The target was zebrafish (Danio rerio) 8-oxo-dGDP phosphatase NUDT18.

Target sequence: MDSQSSILEENLEKILRGEGLEFDSVAEQVDPVTLRKNVCYIVGAVIFNSKEEVLMVQEAKRECYGRWYLPAGRMEECESILEALQREVREEAGIDCQPITLLLVQEQGPRWVRFIFLAEETGGSLKTTAEADDESLQAHWWDRKSPLPLRAHDILSLIDAGLKYRRNPWFPVTQPVDFPCHVVCQRLFLTFISSRADADDRLWLLMSNNNTSHHPRLPIVVSFRTYISKAVSKLIEDCMPSSYISVHIRGILGVQHNGRIPGKTDGICFNTLVLLENTEEGAEIGSPPSLETDCYRWQEVTNQGLKAKIIERIKDGSVLPFQSL

Starting minibinder: SEKVRITIIVEGSPEEIREFLKRVNEIARGLPLWVVQIRKGNYVYIRIRGDPEEVLKLAKEILRIAAELGLKVEVEIEGDPEEVRRALEEILRIAEELGLPVTIEVEVK

Modelled complex:
């Protein structure tokens, strides 16, 4: 075990805790994304009062005038994701809030991403009709049972996710962290587990194979104009093209974004947990799939404490969900 | 070589997805095809490439399983123009035969 292995293990711990890592650079020749030009980020809030009523805002826009929705809106230049959330809730509902956790990340290709948060009220007062403006007409607590003309019914599952998380969290608190990124991409925590009847499981991670690198690094794939699964599938196709492979994208361990420099730091890095599975029934899994490229290598995790944490995280399924619309 | 790639995307409950994957594994194992199963939440993506005739035979069986389980299905077809057209026609014929509503997306290279 050398100093590079210790650095890798510390970085893996940070990723598992949702702390993120400083984002270096992407090898692919891809232009930076620019907020409000070629990407659109939406924030939305699920906020309950002590009666488990949910905060709703009445839309002022002509297309949906008088219809009700969650507090939600577009991120603006030079904002963090959390700042955008707090601004939108204040503008539309008059409420100050503290984000608790992401509940869900949604995508419509790489151009449109929506971050749904569970948050709590910390101040302010509900916007009344006397305060109506272009942002909203008013805000109310909705008991989730009374008839209410909704702008769209997509929010019902989001509200339900918020309720379920409050009662029994199924993944750790997950918040965006302040690290710049110039593209929409994924850092892959890509795992393979080998099981033996008479021994502890063995665990491998896919690592970037860069002989000039100072530190081992997890692979980064740029999300092109399609689903997260396609970026993962393309990496597997490039590395393991002649194998029968079962892949489980477990979900998101963390989200990295900064937004401080328009056109340069408007990207997002998702830290994504992926498990490769052997589909042969009853067979012990020996080694990870062969690689048909020099770009990557399998690295066994030999630190027993770290291995146990990673395997537990994979088996429990305790990760932030990512939904393609 | 690899003239067409088909991705079958299904959505269902956790129990339905578990059964779907079990049955797909039983028919896909050992075939002379490249097959990747990708699970993400309540979605499964089955990507298949290889000889077009064999790809379509496997795709038909996967769609039949999805229809039997009542899953929501999307299909993505990618390849050169002639093979994509042929695959699209066959997938539509299979979907009609099964009474399976399917959304199809095509990408021509």
């Amino acid at each position: 075990m050398d100093s590079q292995s210790s650095i890798l293990e510390e970085n893996l711990e940070k990723i598992l805790r949702g702390e993120g890592l400083e984002f270096d650079s992407v090898a692919e020749q891809v232009d930076p994304v620019t907020l409000r030009k070629n990407v659109c980020y939406i924030v939305g809030a699920v906020i309950f009062n002590s009666k488990e009523e949910v905060l709703m805002v009445q839309e002022a826009k002509r297309e949906c005038y008088g219809r009700w929705y969650l507090p939600a809106g577009r991120m603006e230049e030079c904002e963090s994701i959390l700042e955008a959330l707090q601004r939108e809730v204040r503008e539309e509902a008059g409420i100050d809030c503290q984000p608790i956790t992401l509940l869900l990340v949604q995508e419509q290709g790489p151009r449109w991403v929506r971050f749904i948060f569970l948050a709590e009220e910390t101040g302010g007062s509900l916007k009344t009709t006397a305060e109506a403006d272009d942002e909203s007409l008013q805000a109310h607590w909705w008991d989730r049972k009374s008839p209410l003309p909704l702008r769209a019914h997509d929010i019902l599952s989001l509200i339900d996710a918020g309720l379920k998380y409050r009662r029994n969290p199924w993944f750790p608190v997950t918040q965006p962290v302040d690290f710049p990124c110039h593209v929409v991409c994924q850092r892959l925590f890509l795992t393979f587990i080998s099981s033996r009847a008479d021994a502890d499981d063995r665990l491998w991670l896919l690592m970037s194979n860069n002989n000039t690198s100072h530190h081992p690094r997890l692979p980064i794939v740029v999300s092109f104009r399609t689903y997260i699964s396609k970026a993962v599938s393309k990496l597997i196709e490039d590395c393991m093209p002649s194998s029968y492979i079962s892949v489980h994208i477990r979900g998101i361990l963390g989200v990295q974004h900064n937004g401080r420099i328009p056109g340069k730091t408007d990207g997002i890095c998702f830290n994504t947990l992926v498990l490769l599975e052997n589909t042969e029934e009853g067979a012990e899994i020996g080694s990870p799939p062969s690689l048909e490229t020099d770009c990557y290598r399998w690295q066994e995790v030999t630190n027993q404490g770290l291995k146990a944490k990673i395997i537990e995280r994979i088996k429990d399924g305790s990760v932030l969900p990512f939904q393609s619309l | 070589s690899e003239k067409v790639r088909i991705t079958i995307i299904v959505e269902g409950s956790p129990e339905e997805i578990r059964e779907f994957l079990k049955r797909v594994n039983e028919i896909a194992r050992g075939l002379p095809l490249w097959v990747v199963q990708i699970r993400k939440g309540n979605y499964v993506y089955i990507r298949i490439r290889g000889d077009p005739e064999e790809v379509l035979k496997l795709a038909k069986e996967i769609l039949r399983i999805a229809a039997e389980l009542g899953l929501k299905v999307e299909v993505e077809i990618e390849g050169d123009p002639e093979e994509v057209r042929r695959a699209l026609e066959e997938i539509l014929r299979i979907a009609e035969e099964l009474g399976l509503p399917v959304t199809i997306e095509v990408e021509v290279k």

All structures and outcomes described here were computed, and none was measured.

## Mutant 1: Q37W+K40F

The swaps Q37W+K40F were predicted to be harmless but no improvement. Both put aromatic side chains on binder strand 2. Neither the starting design nor this mutant could be placed reliably on the target, so contacts offered no explanation. The starting design remained the template, the best design so far.

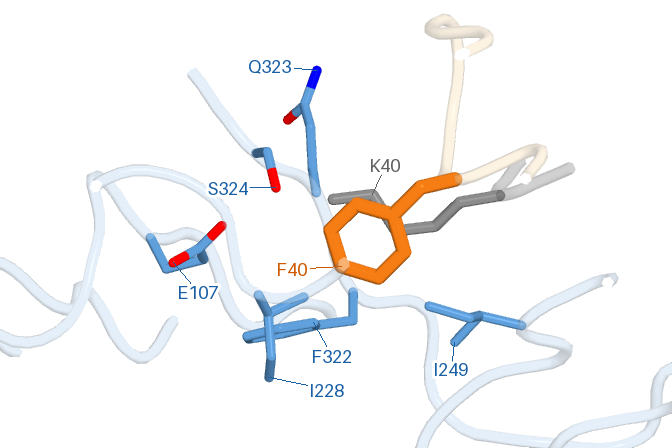
K40F near target Ile249, Phe322 and Ser324, with the old side chain gray, the new one orange and target residues blue. Each close-up shows one of several predicted models, with close polar atoms joined by dashes; the text goes by what most predictions agree on, which may be fewer bonds.

## Mutant 2: V35N+R47S

V35N+R47S was predicted to be probably harmful, and the template was kept. The binding mode was again uncertain. Valine suits strands better than asparagine, so binder strand 2 may have suffered, but this could not be separated from the loss of arginine on strand 3.

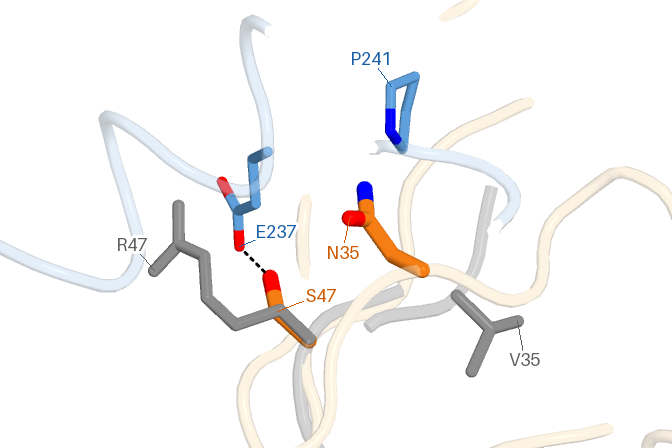
V35N+R47S near target Glu237 and Pro241, with the old binder superimposed on the new pose.

## Mutant 3: N25T+K40Q

N25T+K40Q was predicted to be highly advantageous and became the template. A well-defined complex now appeared. Thr25, on binder helix 1, lay against target Tyr244 and hydrogen-bonded to it. Gln40, on binder strand 2, rested on target Ile249 and Phe322 and hydrogen-bonded to the Phe322 backbone. Neutral glutamine plausibly suited this hydrophobic patch better than charged lysine, although neither swap was tested alone.

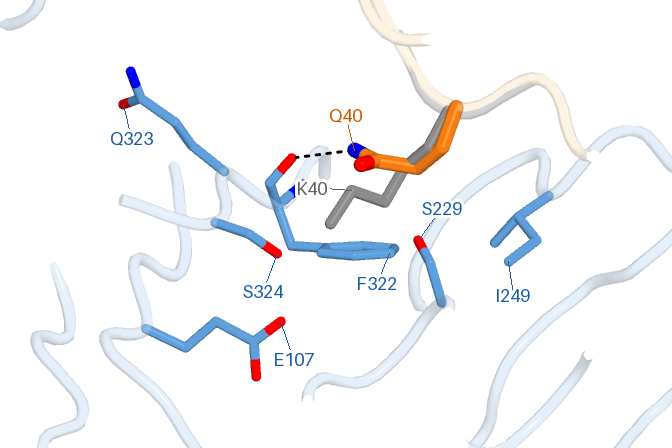
K40Q beside target Ile249, Phe322, Gln323 and Ser324.

## Mutant 4: Q37N

On binder strand 2, Q37N was predicted to be tolerated, without displacing the template. Like glutamine, asparagine hydrogen-bonded to target Tyr244 and Ser246, while its backbone paired with target Ile245 and Val247. The shorter amide gave up packing against Tyr244 at no apparent cost.

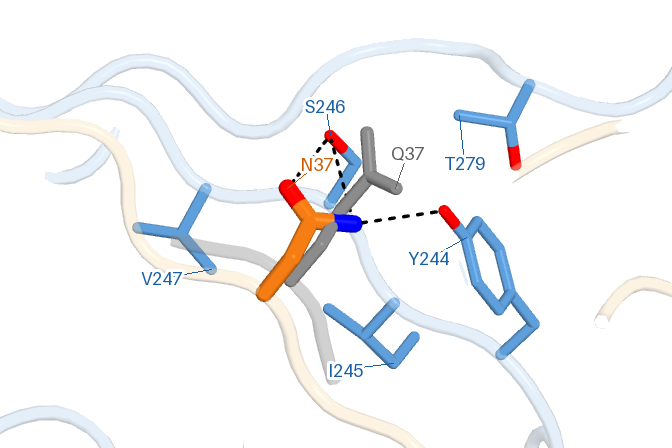
Q37N beside target Tyr244, Ile245, Ser246 and Val247.

## Mutant 5: Q37V

The prediction for Q37V was neutral, and the template stood. Valine lacked glutamine's hydrogen bonds to target Tyr244 and Ser246, but still leaned on Tyr244 and paired with Ile245 and Val247 through its backbone. This suggested that the side-chain hydrogen bonds were dispensable.

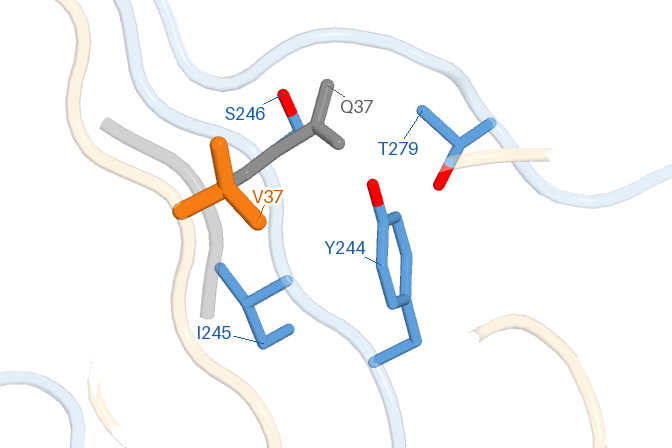
Q37V beside target Tyr244, Ile245 and Ser246.

## Mutant 6: Q37M

Q37M was predicted to be harmless, with no gain to carry forward. Methionine lost glutamine's contacts with target Tyr244 and Ser246, retaining only the backbone bonds to Ile245 and Val247. Strand pairing therefore seemed to be this position's main contribution.

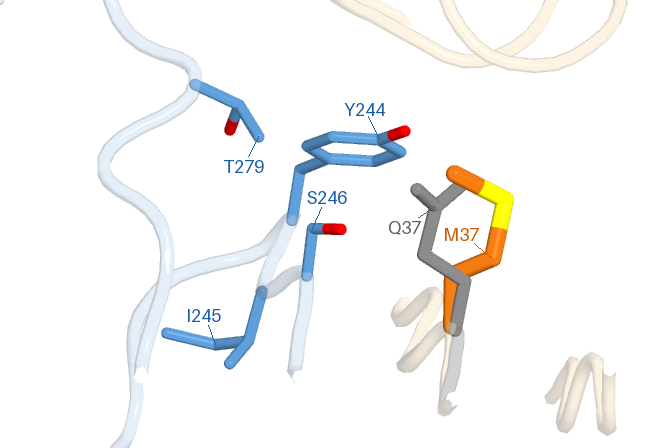
Q37M near target Tyr244, Ile245, Ser246 and Thr279.

## Mutant 7: Q37S

Q37S was predicted to be helpful and entered the template. Serine preserved glutamine's backbone pairing, its hydrogen bonds to target Tyr244 and Ser246, and its packing against Tyr244, though not against Ser246. Since glutamine and asparagine bonded to the same partners, those bonds alone did not explain the gain. The smaller side chain may have let the strands settle together more comfortably.

Elsewhere, binder Arg47 gained a hydrogen bond to target Ser233, while binder Trp34 and Val35 lost bonds to the backbone of target Ser242 and Ser243, respectively. Binder Arg29 reached the backbone of target Thr279, but had also done so in the neutral mutants 4 to 6.

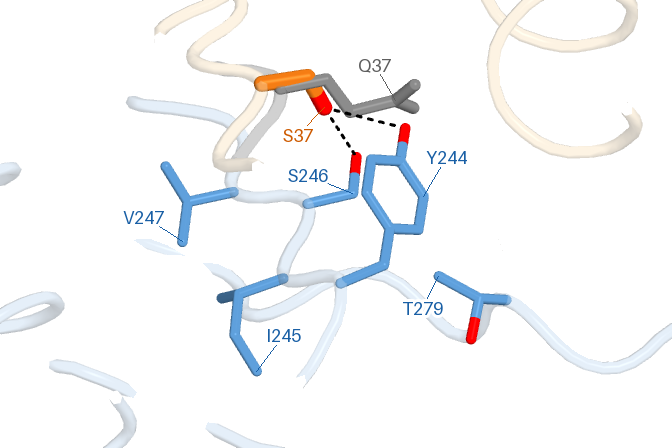
Q37S beside target Tyr244, Ile245, Ser246 and Val247.

## Mutant 8: R39A

R39A, further along binder strand 2, was predicted to be damaging and was dropped. Alanine kept arginine's backbone bonds to target Val247 and Ile249 and still touched His248, so local contacts did not account for the decline. Nearby, binder Ser37 lost its hydrogen bonds to target Tyr244 and Ser246, and binder Ile38 lost contact with target Val247. Removing the long side chain may have altered how the strand sat.

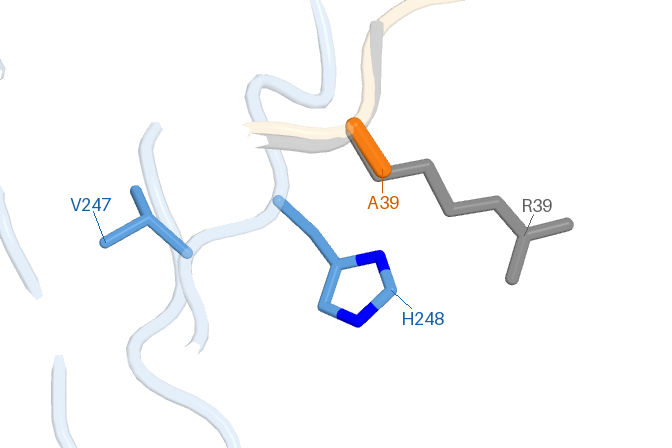
R39A beside target Val247 and His248.

## Mutant 9: Y43K

A slightly advantageous effect was predicted for Y43K, which joined the template. On binder strand 3, tyrosine had only grazed target Ser324, whereas lysine hydrogen-bonded to its backbone. A flexible, positively charged donor plausibly suited this spot beside the end of the target chain. Binder Ile38 lost contact with target Val247 here too, making that loss an unlikely sole cause of the R39A result.

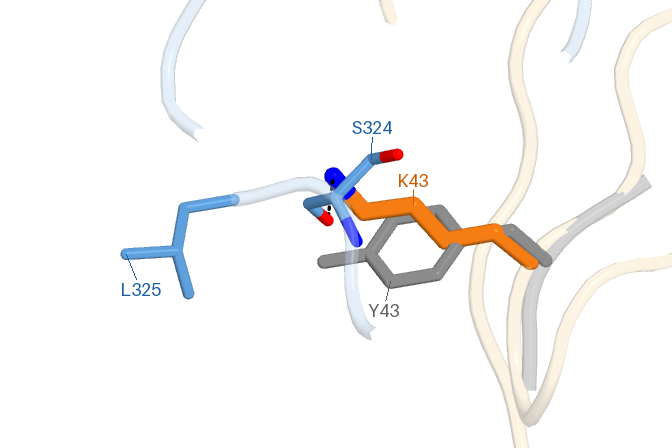
Y43K beside target Ser324 and Leu325.

## Mutant 10: R49T

R49T was predicted to be tolerated, leaving the template unchanged. Arg49, on binder strand 3, had lain against target Glu237 and formed a salt bridge with it, while threonine made no persistent contact. The bridge appeared expendable, perhaps because binder Arg5 also paired with Glu237.

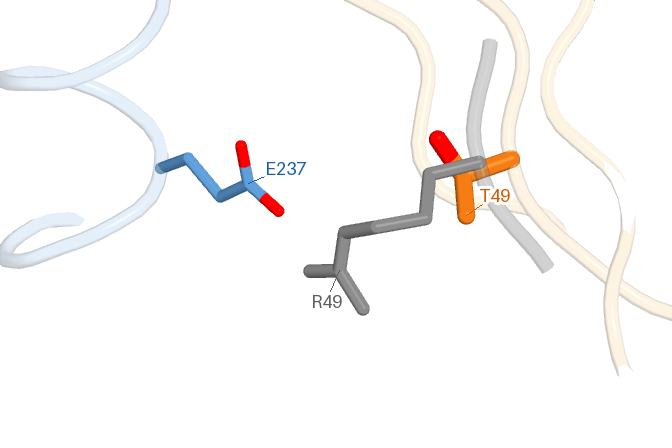
R49T near target Glu237.

## Mutant 11: E78S

On binder strand 4, E78S was predicted to be neither helpful nor harmful and was not retained. Glutamate had formed a salt bridge with target Lys230, and serine found no lasting partner. Exposed ion pairs often contribute little because water competes for both charges, which may have applied here.

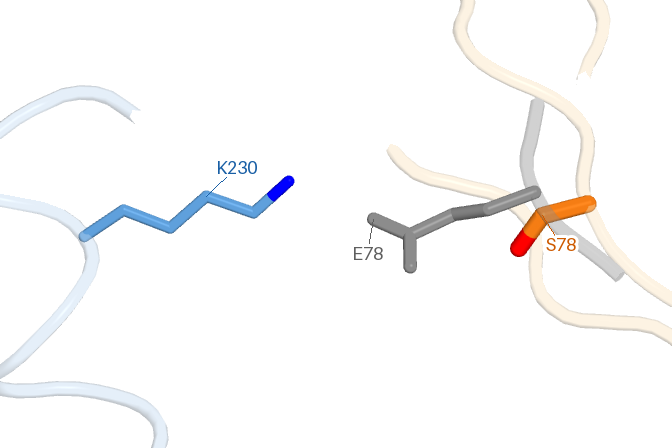
E78S near target Lys230.

## Mutant 12: W34Y

W34Y was predicted to be harmless, and the template kept its tryptophan. Trp34, on binder strand 2, had covered Ser233, Ile236 and Glu237 of the target helix. Tyrosine instead contacted target Glu237, Pro241 and Ser242 and hydrogen-bonded to the backbone of Ile236 and Met240. These new contacts may have offset the lost ones, which included the hydrogen bonds from binder Ser37 to target Tyr244 and Ser246.

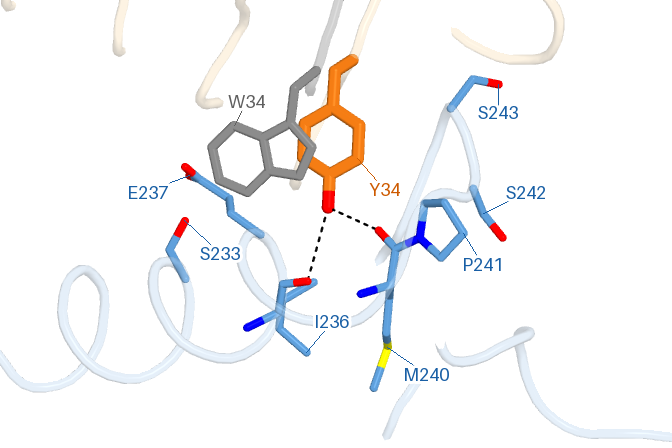
W34Y among target Ser233, Ile236, Glu237, Met240, Pro241 and Ser242.

## Mutant 13: R47E

The charge reversal R47E, on binder strand 3, was predicted to be tolerated but brought no benefit, so the template stayed. Arginine had rested against target Lys230 despite their like charges and had hydrogen-bonded to target Ser233. Glutamate kept the Ser233 bond and removed the repulsion, but formed no salt bridge with Lys230, which engaged binder Thr7 instead. Electrostatic relief may have been balanced by lost packing.

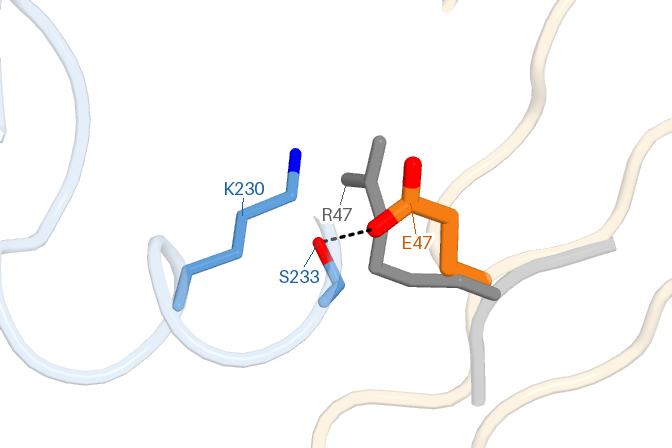
R47E beside target Lys230 and Ser233.

## Mutant 14: E76W

For E76W, on binder strand 4, the predicted effect was neutral, and the swap was not adopted. Glutamate had made only marginal contact with target Lys230. Tryptophan lay against target Tyr227, while binder Val36 lost contact with target Ile245. The added aromatic contact was possibly too peripheral to matter.

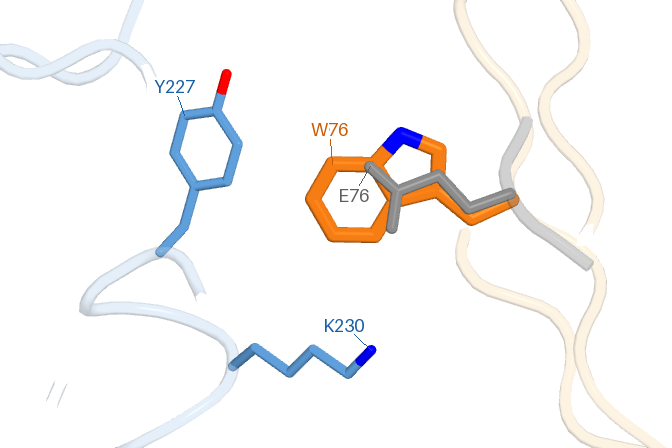
E76W near target Tyr227 and Lys230.

## The best design and the target's preferences

Mutant 9 was the best overall. It carried N25T+Q37S+K40Q+Y43K and was predicted to be far better than the starting design.

Final sequence: SEKVRITIIVEGSPEEIREFLKRVTEIARGLPLWVVSIRQGNKVYIRIRGDPEEVLKLAKEILRIAAELGLKVEVEIEGDPEEVRRALEEILRIAEELGLPVTIEVEVK

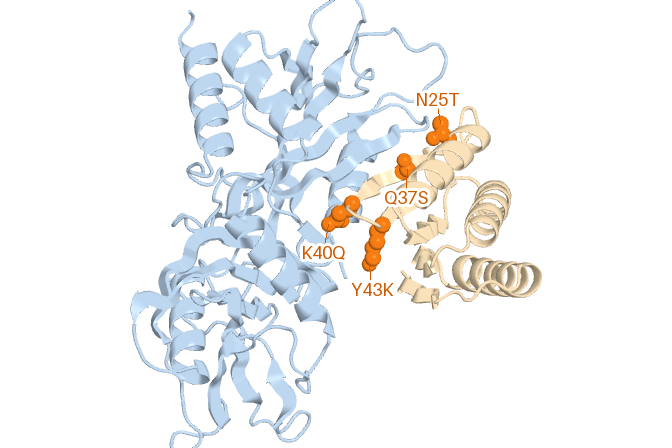
The final complex, with the target pale blue, the binder pale orange and the side chains that differ from the start as orange spheres.

The predictions favored a binder that paired a strand with the target's own. The backbones of binder Val35, Ser37 and Arg39 bonded to target Ile245, Val247 and Ile249, while the hydrophobic binder residues Val36 and Ile38 packed alongside. Small, polar serine was preferred at binder position 37, where glutamine, asparagine, valine and methionine were about equal. At position 39, the long arginine was preferred to alanine.

Around this core, the predictions favored the combination of binder Thr25 against target Tyr244 and neutral binder Gln40 against target Ile249 and Phe322, each able to both pack and hydrogen-bond. A lysine at binder position 43, reaching the backbone of target Ser324, added a little.

The binder face toward the target helix was more permissive. Either tryptophan or tyrosine served at position 34, and either charge at 47. The salt bridges from 49 and 78 were individually expendable, and extra aromatic bulk at 76 earned nothing. The predictions argued against cutting binder Arg39 back to alanine and, less firmly, against V35N+R47S, while aromatics placed together at 37 and 40 failed to give the starting design a defined binding mode.